The hard part of this site is that it is greasy and polar at once. The target is a MORN repeat protein from Leptospira, and the face in question carries tyrosines, tryptophans, leucines and isoleucines, interrupted by charged residues such as Asp53, Asp74 and Arg110. A binder has to cover the nonpolar surface snugly while still pairing with the charges and with exposed backbone groups.

Target sequence: MAYENGDRFDGEFFEDIKHGSGIYHYSNGDVFEGEYQFGYKEGPGVYRYANGDQYIGSYSKGKRQGLGKYIYFDGLILDGYWENNHLQGNAKIVNAKGSLVLEGTWKDSRWIGIAPTSSSTNTVEIPNP

The binder is a nanobody, numbered here sequentially along the chain. This is the first baseline.

Starting binder sequence: QVQLQESGGGLVQAGGSLRLSCAASGSISSIRSMGWYRQAPGKEREFVAGIYPPDIANYADSVKGRFTISRDNDTVYLQMNSLKPEDTAVYYCAASTGSIIVRESSVRYWGQGTQVTVSS

The predicted pose of the binder on its target:
């Protein structure tokens, strides 16, 4: 299915609505592969950004929802919980070697502090040598 | 190469607000994260705020709740509210080709700095 905005969808339909497994090609070069219900991303999926980043996790009503990993092009991995596209609660970023780079608590993708139970971590809101 | 140009600094009374802007130019497609550092007289330069994909922001504890970082493509902003004399510093725009900018060693490009002075 090719759309007027240059997007393209290859996948399952129910009554002309995206429903089931599919691959969505955005005109900007982004690619989503995963599940749809009634035209919305719903359930597991992988979103590959044109910039080389990707998200692996769940969607609800077209938005990132639940546990998911944001994998940066340079090998950093943000492991966290998502609600309506936004990072919520405790999350951590590790490098490709698995070493902790940053850990803390976010609300609506905005830092609110160090996680209360992370007393042995190297994370702080201000990097301190 | 990338050039960073700050604007919006100045003198403000305690409790006031300023908005800093930083425009990036040059080979900007390589920039993944942007942020702000500051250096007060006699102190080492310290992280203030950073913004990274997909839309993650973090802040130094001393400024959280008062400062808000935002980004529009190649321009990053720092809205500074409820300013205190302790916020007096030269503020530097910072950019990295890596995904995060919370450590000074990750900064690839620095602006020239803009003075913020908060009087009591």
């Amino acid at each position: 299915m090719a759309y007027e905005n240059g997007d393209r969808f290859d996948g399952e339909f129910f009554e002309d609505i995206k429903h089931g497994s599919g691959i969505y090609h955005y005109s900007n070069g982004d690619v989503f592969e995963g599940e749809y219900q009634f035209g919305y991303k719903e359930g597991p999926g992988v979103y590959r950004y044109a910039n080389g980043d990707q998200y692996i996790g769940s969607y609800s009503k077209g938005k990132r929802q639940g546990l998911g990993k944001y994998i940066y092009f340079d090998g950093l991995i943000l492991d966290g919980y998502w609600e309506n596209n936004h990072l919520q609660g405790n999350a951590k970023i590790v490098n490709a070697k698995g070493s902790l780079v940053l850990e803390g608590t976010w609300k609506d993708s905005r830092w609110i502090g160090i996680a209360p139970t992370s007393s042995s971590t190297n994370t702080v809101e201000i990097p301190n040598p | 190469q990338v050039q960073l140009q700050e604007s919006g600094g100045g003198l403000v009374q305690a409790g006031g607000s300023l908005r800093l802007s930083c425009a990036a130019s040059g080979s900007i497609s390589s920039i993944r994260s942007m942020g702000w550092y500051r250096q007060a007289p006699g102190k080492e330069r310290e992280f203030v705020a950073g913004i990274y994909p997909p839309d993650i922001a973090n802040y130094a504890d001393s400024v959280k709740g008062r400062f808000t970082i935002s980004r529009d493509n190649d321009t990053v902003y720092l809205q500074m509210n409820s300013l205190k004399p302790e916020d007096t510093a030269v503020y530097y725009c910072a950019a990295s080709t890596g995904s995060i900018i919370v450590r000074e060693s990750s900064v690839r490009y620095w602006g020239q700095g803009t003075q913020v002075t908060v009087s009591s």

Every structure and every effect on binding below is computed, taken from a structure prediction model's scoring of the interface; nothing has been measured.

In the starting model, the binder's CDR2 does much of the work. Pro53 and Pro54 lie against target tyrosines, Ile56 sits among Leu78, Trp82, Leu87 and Trp106, and Ala57 makes backbone hydrogen bonds. Arg32 in CDR1 and Ser99 and Ile100 in CDR3 add further contacts.

### Variant 1: aspartate in place of Asn58

The replacement is near the end of the binder's CDR2. This variant ranks worse than the baseline, which stays as it is. Asn58 rests against the target's Trp111, whereas the model finds no reliable placement for Asp58. A likely reason is charge: aspartate brings a negative charge to a largely nonpolar neighbor, where asparagine is polar but neutral.

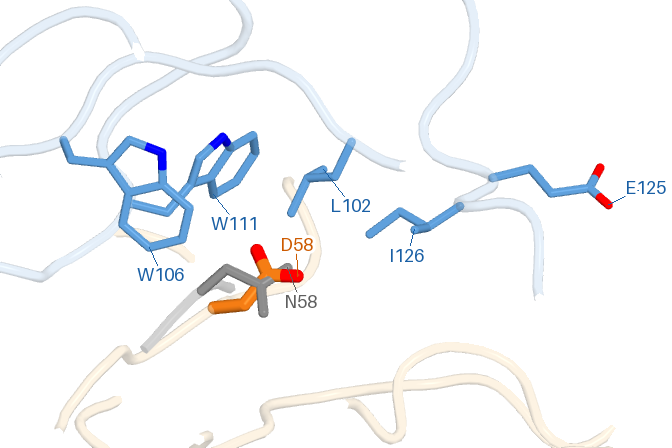
Close-up of aspartate in place of Asn58, with the old side chain gray, the new one orange and target residues, including Leu102, Trp106 and Trp111, blue. In every panel, a dashed line is a polar contact in that particular model; the text counts only contacts that most of the models share.

### Variant 2: leucine, tryptophan and valine in place of Pro53, Ala57 and Asn58

All three replacements fall in CDR2. Together they are strongly disfavored by the calculation, and the baseline is kept. Pro53 touches the target's Tyr70 and Tyr72 and its backbone hydrogen-bonds to Tyr72; Ala57 bonds through its backbone to Trp106, Ser109 and Trp111. None of the new residues is placed with confidence. Tryptophan's bulk at a position held by alanine may be part of the trouble, but the variant cannot separate the three.

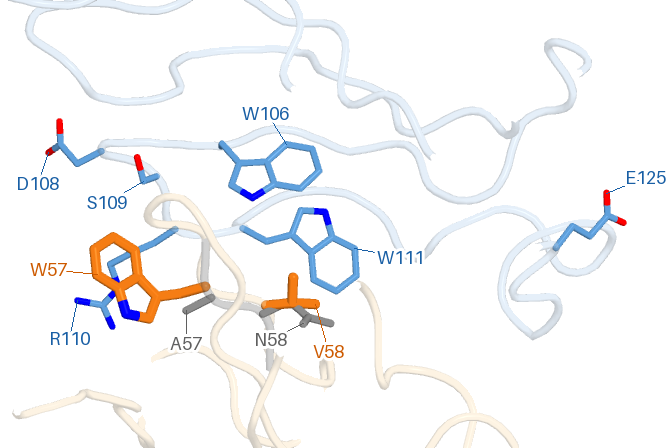
Close-up of tryptophan in place of Ala57 and valine in place of Asn58, near target residues Trp106, Ser109, Arg110 and Trp111.

### Variant 3: threonine in place of Pro53

Here Pro53 changes alone. The variant ranks far worse, so the baseline does not move. The proline's contacts with Tyr70 and Tyr72 have no dependable counterpart in the new model. Threonine is similar in size but more polar and lacks the ring, which probably suits the two tyrosines less well.

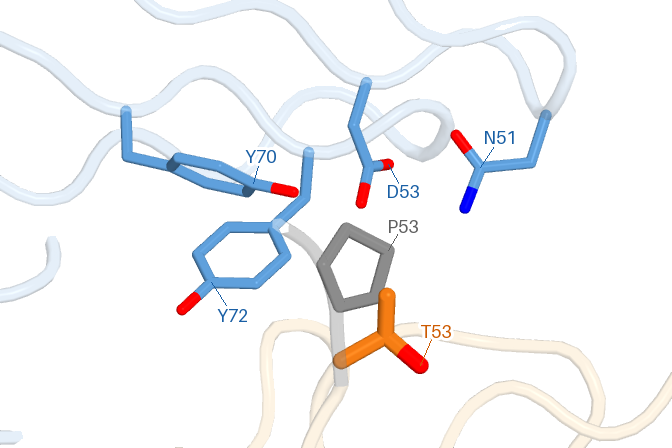
Close-up of threonine in place of Pro53, near target residues Asn51, Asp53, Tyr70 and Tyr72.

### Variant 4: alanine in place of Ile56

This replacement trims a central CDR2 side chain. It is predicted to be very harmful, and the baseline stands. Ile56 fills a space lined by the target's Leu78, Trp82, Leu87 and Trp106; Ala56 has no trustworthy position there. The simplest inference is lost size: alanine is nonpolar too, but too small to cover the same surface.

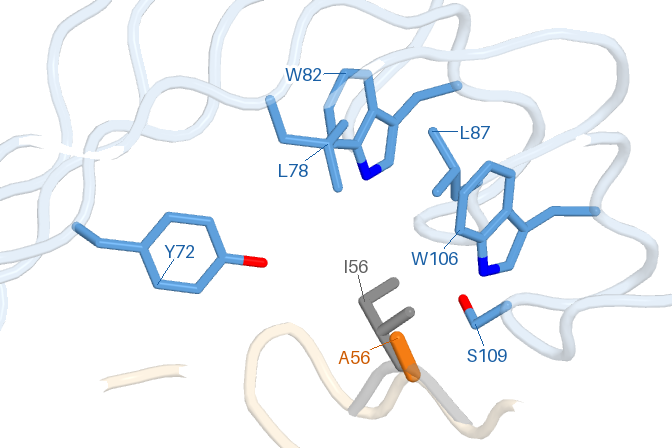
Close-up of alanine in place of Ile56, near target residues Leu78, Trp82, Leu87 and Trp106.

### Variant 5: threonine in place of Tyr59

The position is at the end of CDR2. This variant ranks better and becomes the new baseline. Tyr59 has only marginal contact with the target's Arg110 and Trp111, while the backbone of Thr59 hydrogen-bonds to Trp111. Ile56 gives up contacts with Trp82 and Trp106, so the gain is not free. Perhaps the smaller side chain lets the backbone come closer.

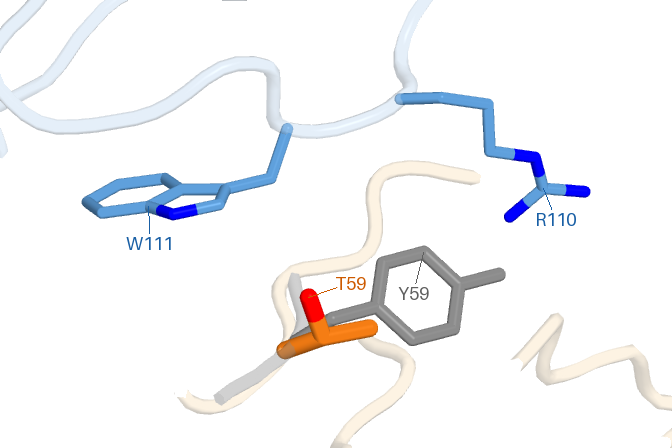
Close-up of threonine in place of Tyr59, near target residues Arg110 and Trp111.

### Variant 6: glutamine, asparagine and lysine in place of Ile51, Thr59 and Ser99

Two replacements are in CDR2 and the third is in CDR3. The combination ranks far worse, leaving the baseline with Thr59. Ile51 has no lasting target contact, but Ser99 touches Tyr72 and hydrogen-bonds to Asp74 through both side chain and backbone. All three new residues are poorly resolved in the model. Lysine's opposite charge to Asp74 evidently does not rescue the set; its length, where serine is small, may be a problem, though no single replacement can be blamed.

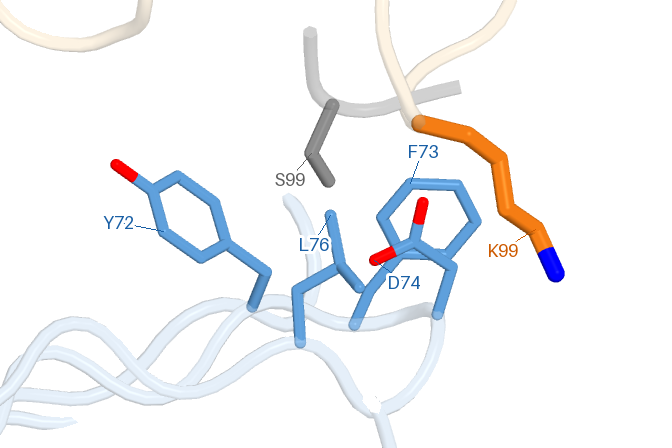
Close-up of lysine in place of Ser99, laid onto the earlier design's pose, near target residues Tyr72, Phe73, Asp74 and Leu76.

### Variant 7: threonine, phenylalanine and tryptophan in place of Ala57, Thr59 and Thr97

The first two positions are in CDR2, the last in CDR3. The calculation strongly disfavors this variant, and the baseline is unchanged. Yet the contacts look sound: position 57 keeps its backbone bonds to Trp106 and Ser109, and its new threonine side chain adds one to the backbone of Trp111. Phe59 keeps the backbone bond to Trp111 and also lies against it. Trp97, like Thr97, only grazes Phe73. The listed contacts do not explain the drop.

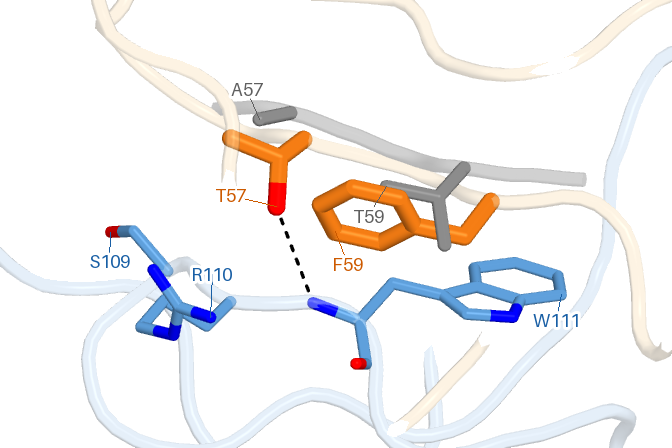
Close-up of threonine in place of Ala57 and phenylalanine in place of Thr59, near target residues Ser109, Arg110 and Trp111.

### Variant 8: asparagine, serine and lysine in place of Pro54, Asn58 and Thr97

This set again spans CDR2 and CDR3. It ranks far worse, and the baseline holds. Pro54 nestles against the target's Arg64, Tyr70 and Trp82, and Asn58 against Leu102 and Trp111; the model gives no firm position for any replacement. Swapping nonpolar proline for polar asparagine beside aromatic residues is a plausible cost, but the three effects are not separated.

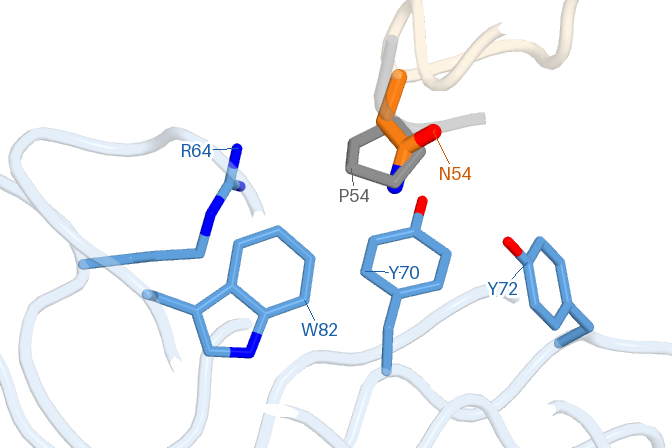
Close-up of asparagine in place of Pro54, laid onto the earlier design's pose, near target residues Arg64, Tyr70, Tyr72 and Trp82.

### Variant 9: leucine in place of Ile100

This is a subtle change in CDR3, between side chains of equal size. It is predicted to be harmless, ranking level with the baseline, which is retained. Ile100 touches the target's Leu76 and Val101; Leu100 keeps Leu76 and exchanges Val101 for Ile93. Arg32 loses its packing against Asn51. Both residues are nonpolar, which probably explains why the surface accepts either.

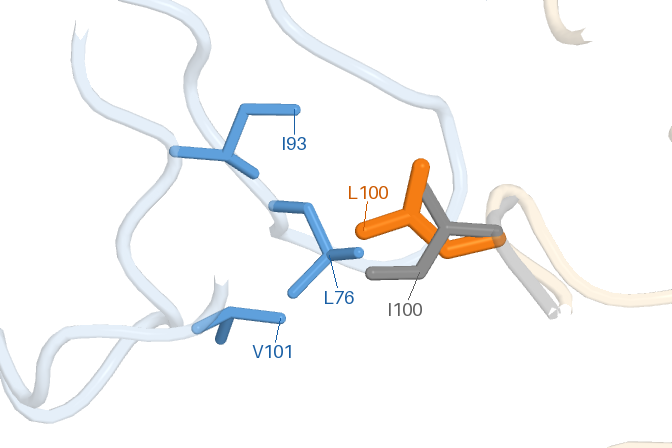
Close-up of leucine in place of Ile100, near target residues Leu76, Ile93 and Val101.

### Variant 10: serine, isoleucine and leucine in place of Pro53, Asn58 and Thr97

Pro53 and Asn58 are in CDR2, Thr97 in CDR3. The trio ranks far worse, so the baseline carries on. Contacts from Pro53 to Tyr70 and Tyr72, and from Asn58 to Leu102 and Trp111, are no longer modelled reliably. Serine is smaller and more polar than proline, and threonine alone already fails at position 53, so that replacement is a reasonable suspect rather than a proven cause.

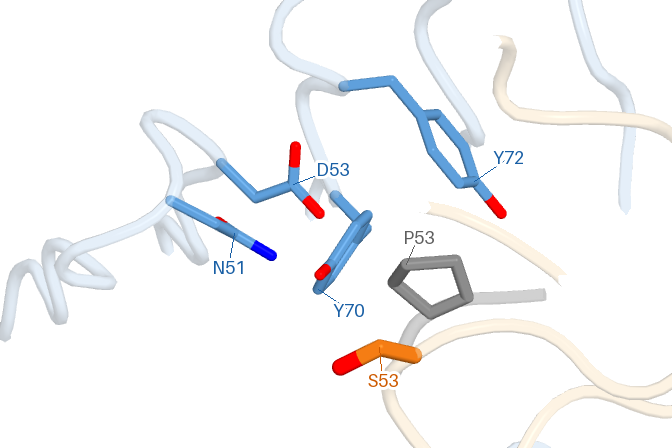
Close-up of serine in place of Pro53, near target residues Asn51, Asp53, Tyr70 and Tyr72.

### Variant 11: proline in place of Arg103

Position 103 is toward the end of CDR3. The replacement makes next to no predicted difference, and the baseline keeps Arg103. Neither residue holds a lasting contact with the target, which fits the flat result. The one listed change is elsewhere: Ile100 lets go of Val101.

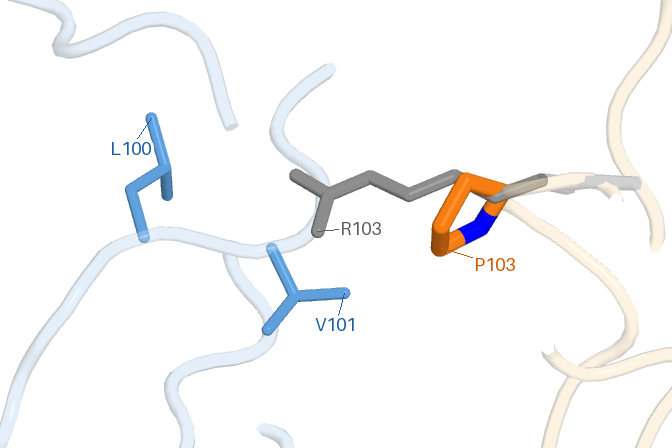
Close-up of proline in place of Arg103, near target residues Leu100 and Val101.

### Variant 12: tyrosine in place of Pro53

This variant puts a large aromatic side chain among the target's own tyrosines. It ranks far worse, and the baseline keeps Pro53. The proline's contacts with Tyr70 and Tyr72 are not replaced by any dependable pose. Aromatic character alone does not satisfy this spot; tyrosine is probably too bulky for the space that compact proline fills.

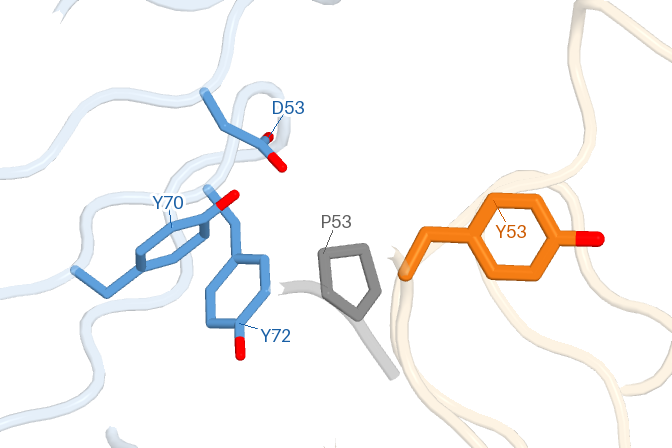
Close-up of tyrosine in place of Pro53, laid onto the earlier design's pose, near target residues Asp53, Tyr70 and Tyr72.

### Variant 13: phenylalanine in place of Tyr52

The replacement, in CDR2, removes just a hydroxyl group. It is favored by the calculation and joins Thr59 in the baseline. Tyr52 has no stable target contact, whereas Phe52 lies against Ile93. Ile56 also gains contact with Trp106, while Ile100 loses Val101. A less polar ring is likely the better partner for isoleucine.

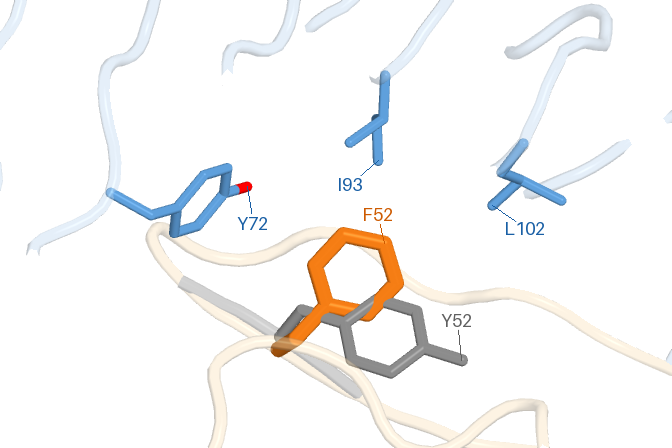
Close-up of phenylalanine in place of Tyr52, near target residues Tyr72, Ile93 and Leu102.

### Variant 14: lysine, phenylalanine and aspartate in place of Arg32, Pro54 and Thr97

One replacement falls in each CDR. The combination ranks far worse, and the baseline is untouched. Arg32 forms a salt bridge with the target's Asp53, hydrogen-bonds to the backbone of Asn51 and touches Phe73; Pro54 lies against Arg64, Tyr70 and Trp82. None of the new side chains settles convincingly. Lysine keeps the positive charge, so charge loss at position 32 is not the answer; phenylalanine's bulk at position 54 may be, but that remains untested alone.

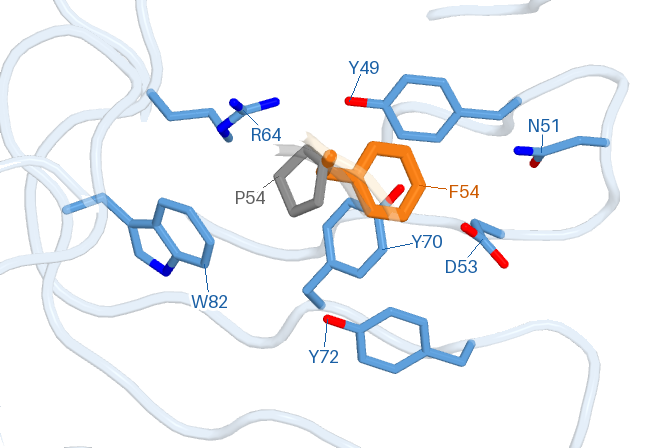
Close-up of phenylalanine in place of Pro54, laid onto the earlier design's pose, near target residues Asp53, Arg64, Tyr70 and Trp82.

### Variant 15: arginine, threonine and proline in place of Gly98, Val102 and Arg103

All three replacements are in CDR3. Together they rank better, and all three enter the baseline. Their own contacts hardly change: position 98 stays at the margin of Asp74, and 102 and 103 have no steady partner. The visible shift is in CDR2, where the binder's Asp55 trades hydrogen bonds to His86 and Ser109 for a salt bridge and a backbone hydrogen bond to Arg110. How the CDR3 changes would cause that is unclear, and the credit cannot be divided.

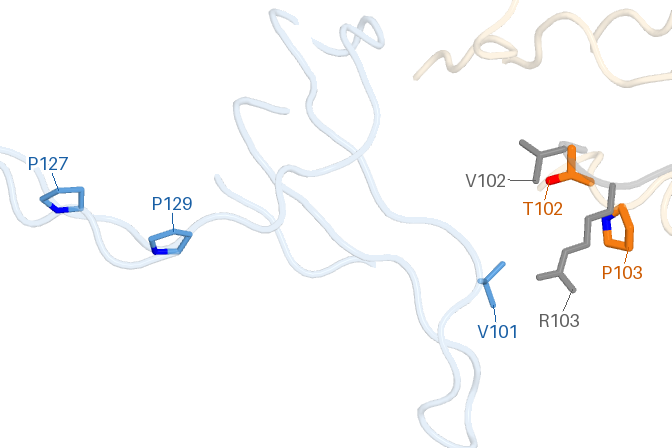
Close-up of threonine in place of Val102 and proline in place of Arg103, near target residues Val101, Pro127 and Pro129.

### Variant 16: isoleucine in place of Asn58

Position 58 is changed on its own here. The variant ranks about the same, so the baseline retains Asn58. Ile58 touches Leu102, Trp111 and Ile126, more than Asn58 does, and Phe52 gains Tyr72. However, the salt bridge between Asp55 and Arg110 disappears. Added nonpolar contact may simply be offset by that lost charge pairing.

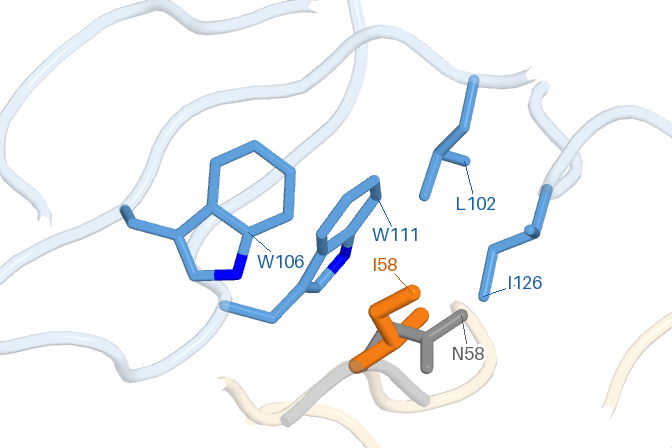
Close-up of isoleucine in place of Asn58, near target residues Leu102, Trp106, Trp111 and Ile126.

### The final design

The overall best is the baseline from variant 15. It differs from the start by Phe52, Thr59, Arg98, Thr102 and Pro103, and is predicted to be far better than the starting binder.

Final binder sequence: QVQLQESGGGLVQAGGSLRLSCAASGSISSIRSMGWYRQAPGKEREFVAGIFPPDIANTADSVKGRFTISRDNDTVYLQMNSLKPEDTAVYYCAASTRSIITPESSVRYWGQGTQVTVSS

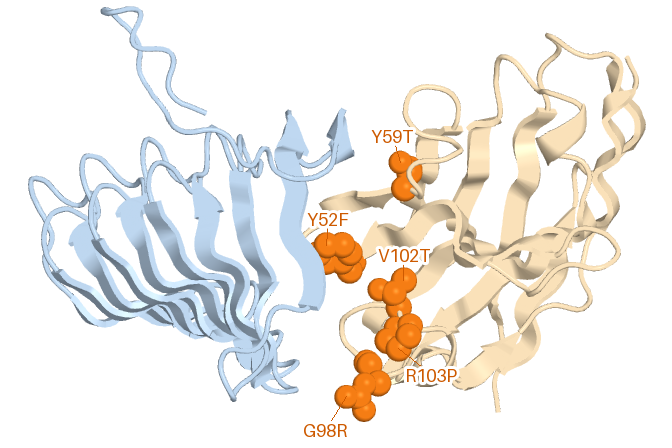
The whole final complex, with the target pale blue, the binder pale orange and the side chains that differ from the start shown as orange spheres.

### What this target wants from a binder

The predictions favor a compact, mostly nonpolar CDR2. Position 53 is the most demanding: proline is preferred, and threonine and tyrosine each fail alone, while leucine and serine fail in combinations. Proline at 54 also looks worth keeping, although asparagine and phenylalanine were tried only alongside other changes. Position 56 needs a side chain with isoleucine's bulk; alanine is too little. Phenylalanine is favored over tyrosine at 52, and threonine over tyrosine at 59.

Position 58 is more forgiving. Asparagine and isoleucine rank alike, but aspartate is best avoided. At 57, alanine's backbone bonds are worth preserving, with doubt about larger residues because they were never isolated.

Around this core, the model favors polar and charged partners: Arg32 for Asp53, Asp55 for Arg110, and a small serine at 99 for Asp74. Position 100 wants a nonpolar side chain, either isoleucine or leucine. The changes at 98, 102 and 103 help as a set; proline at 103 alone made little difference in an earlier baseline. Replacements at 97 appear only in failing combinations, so that position remains an open question.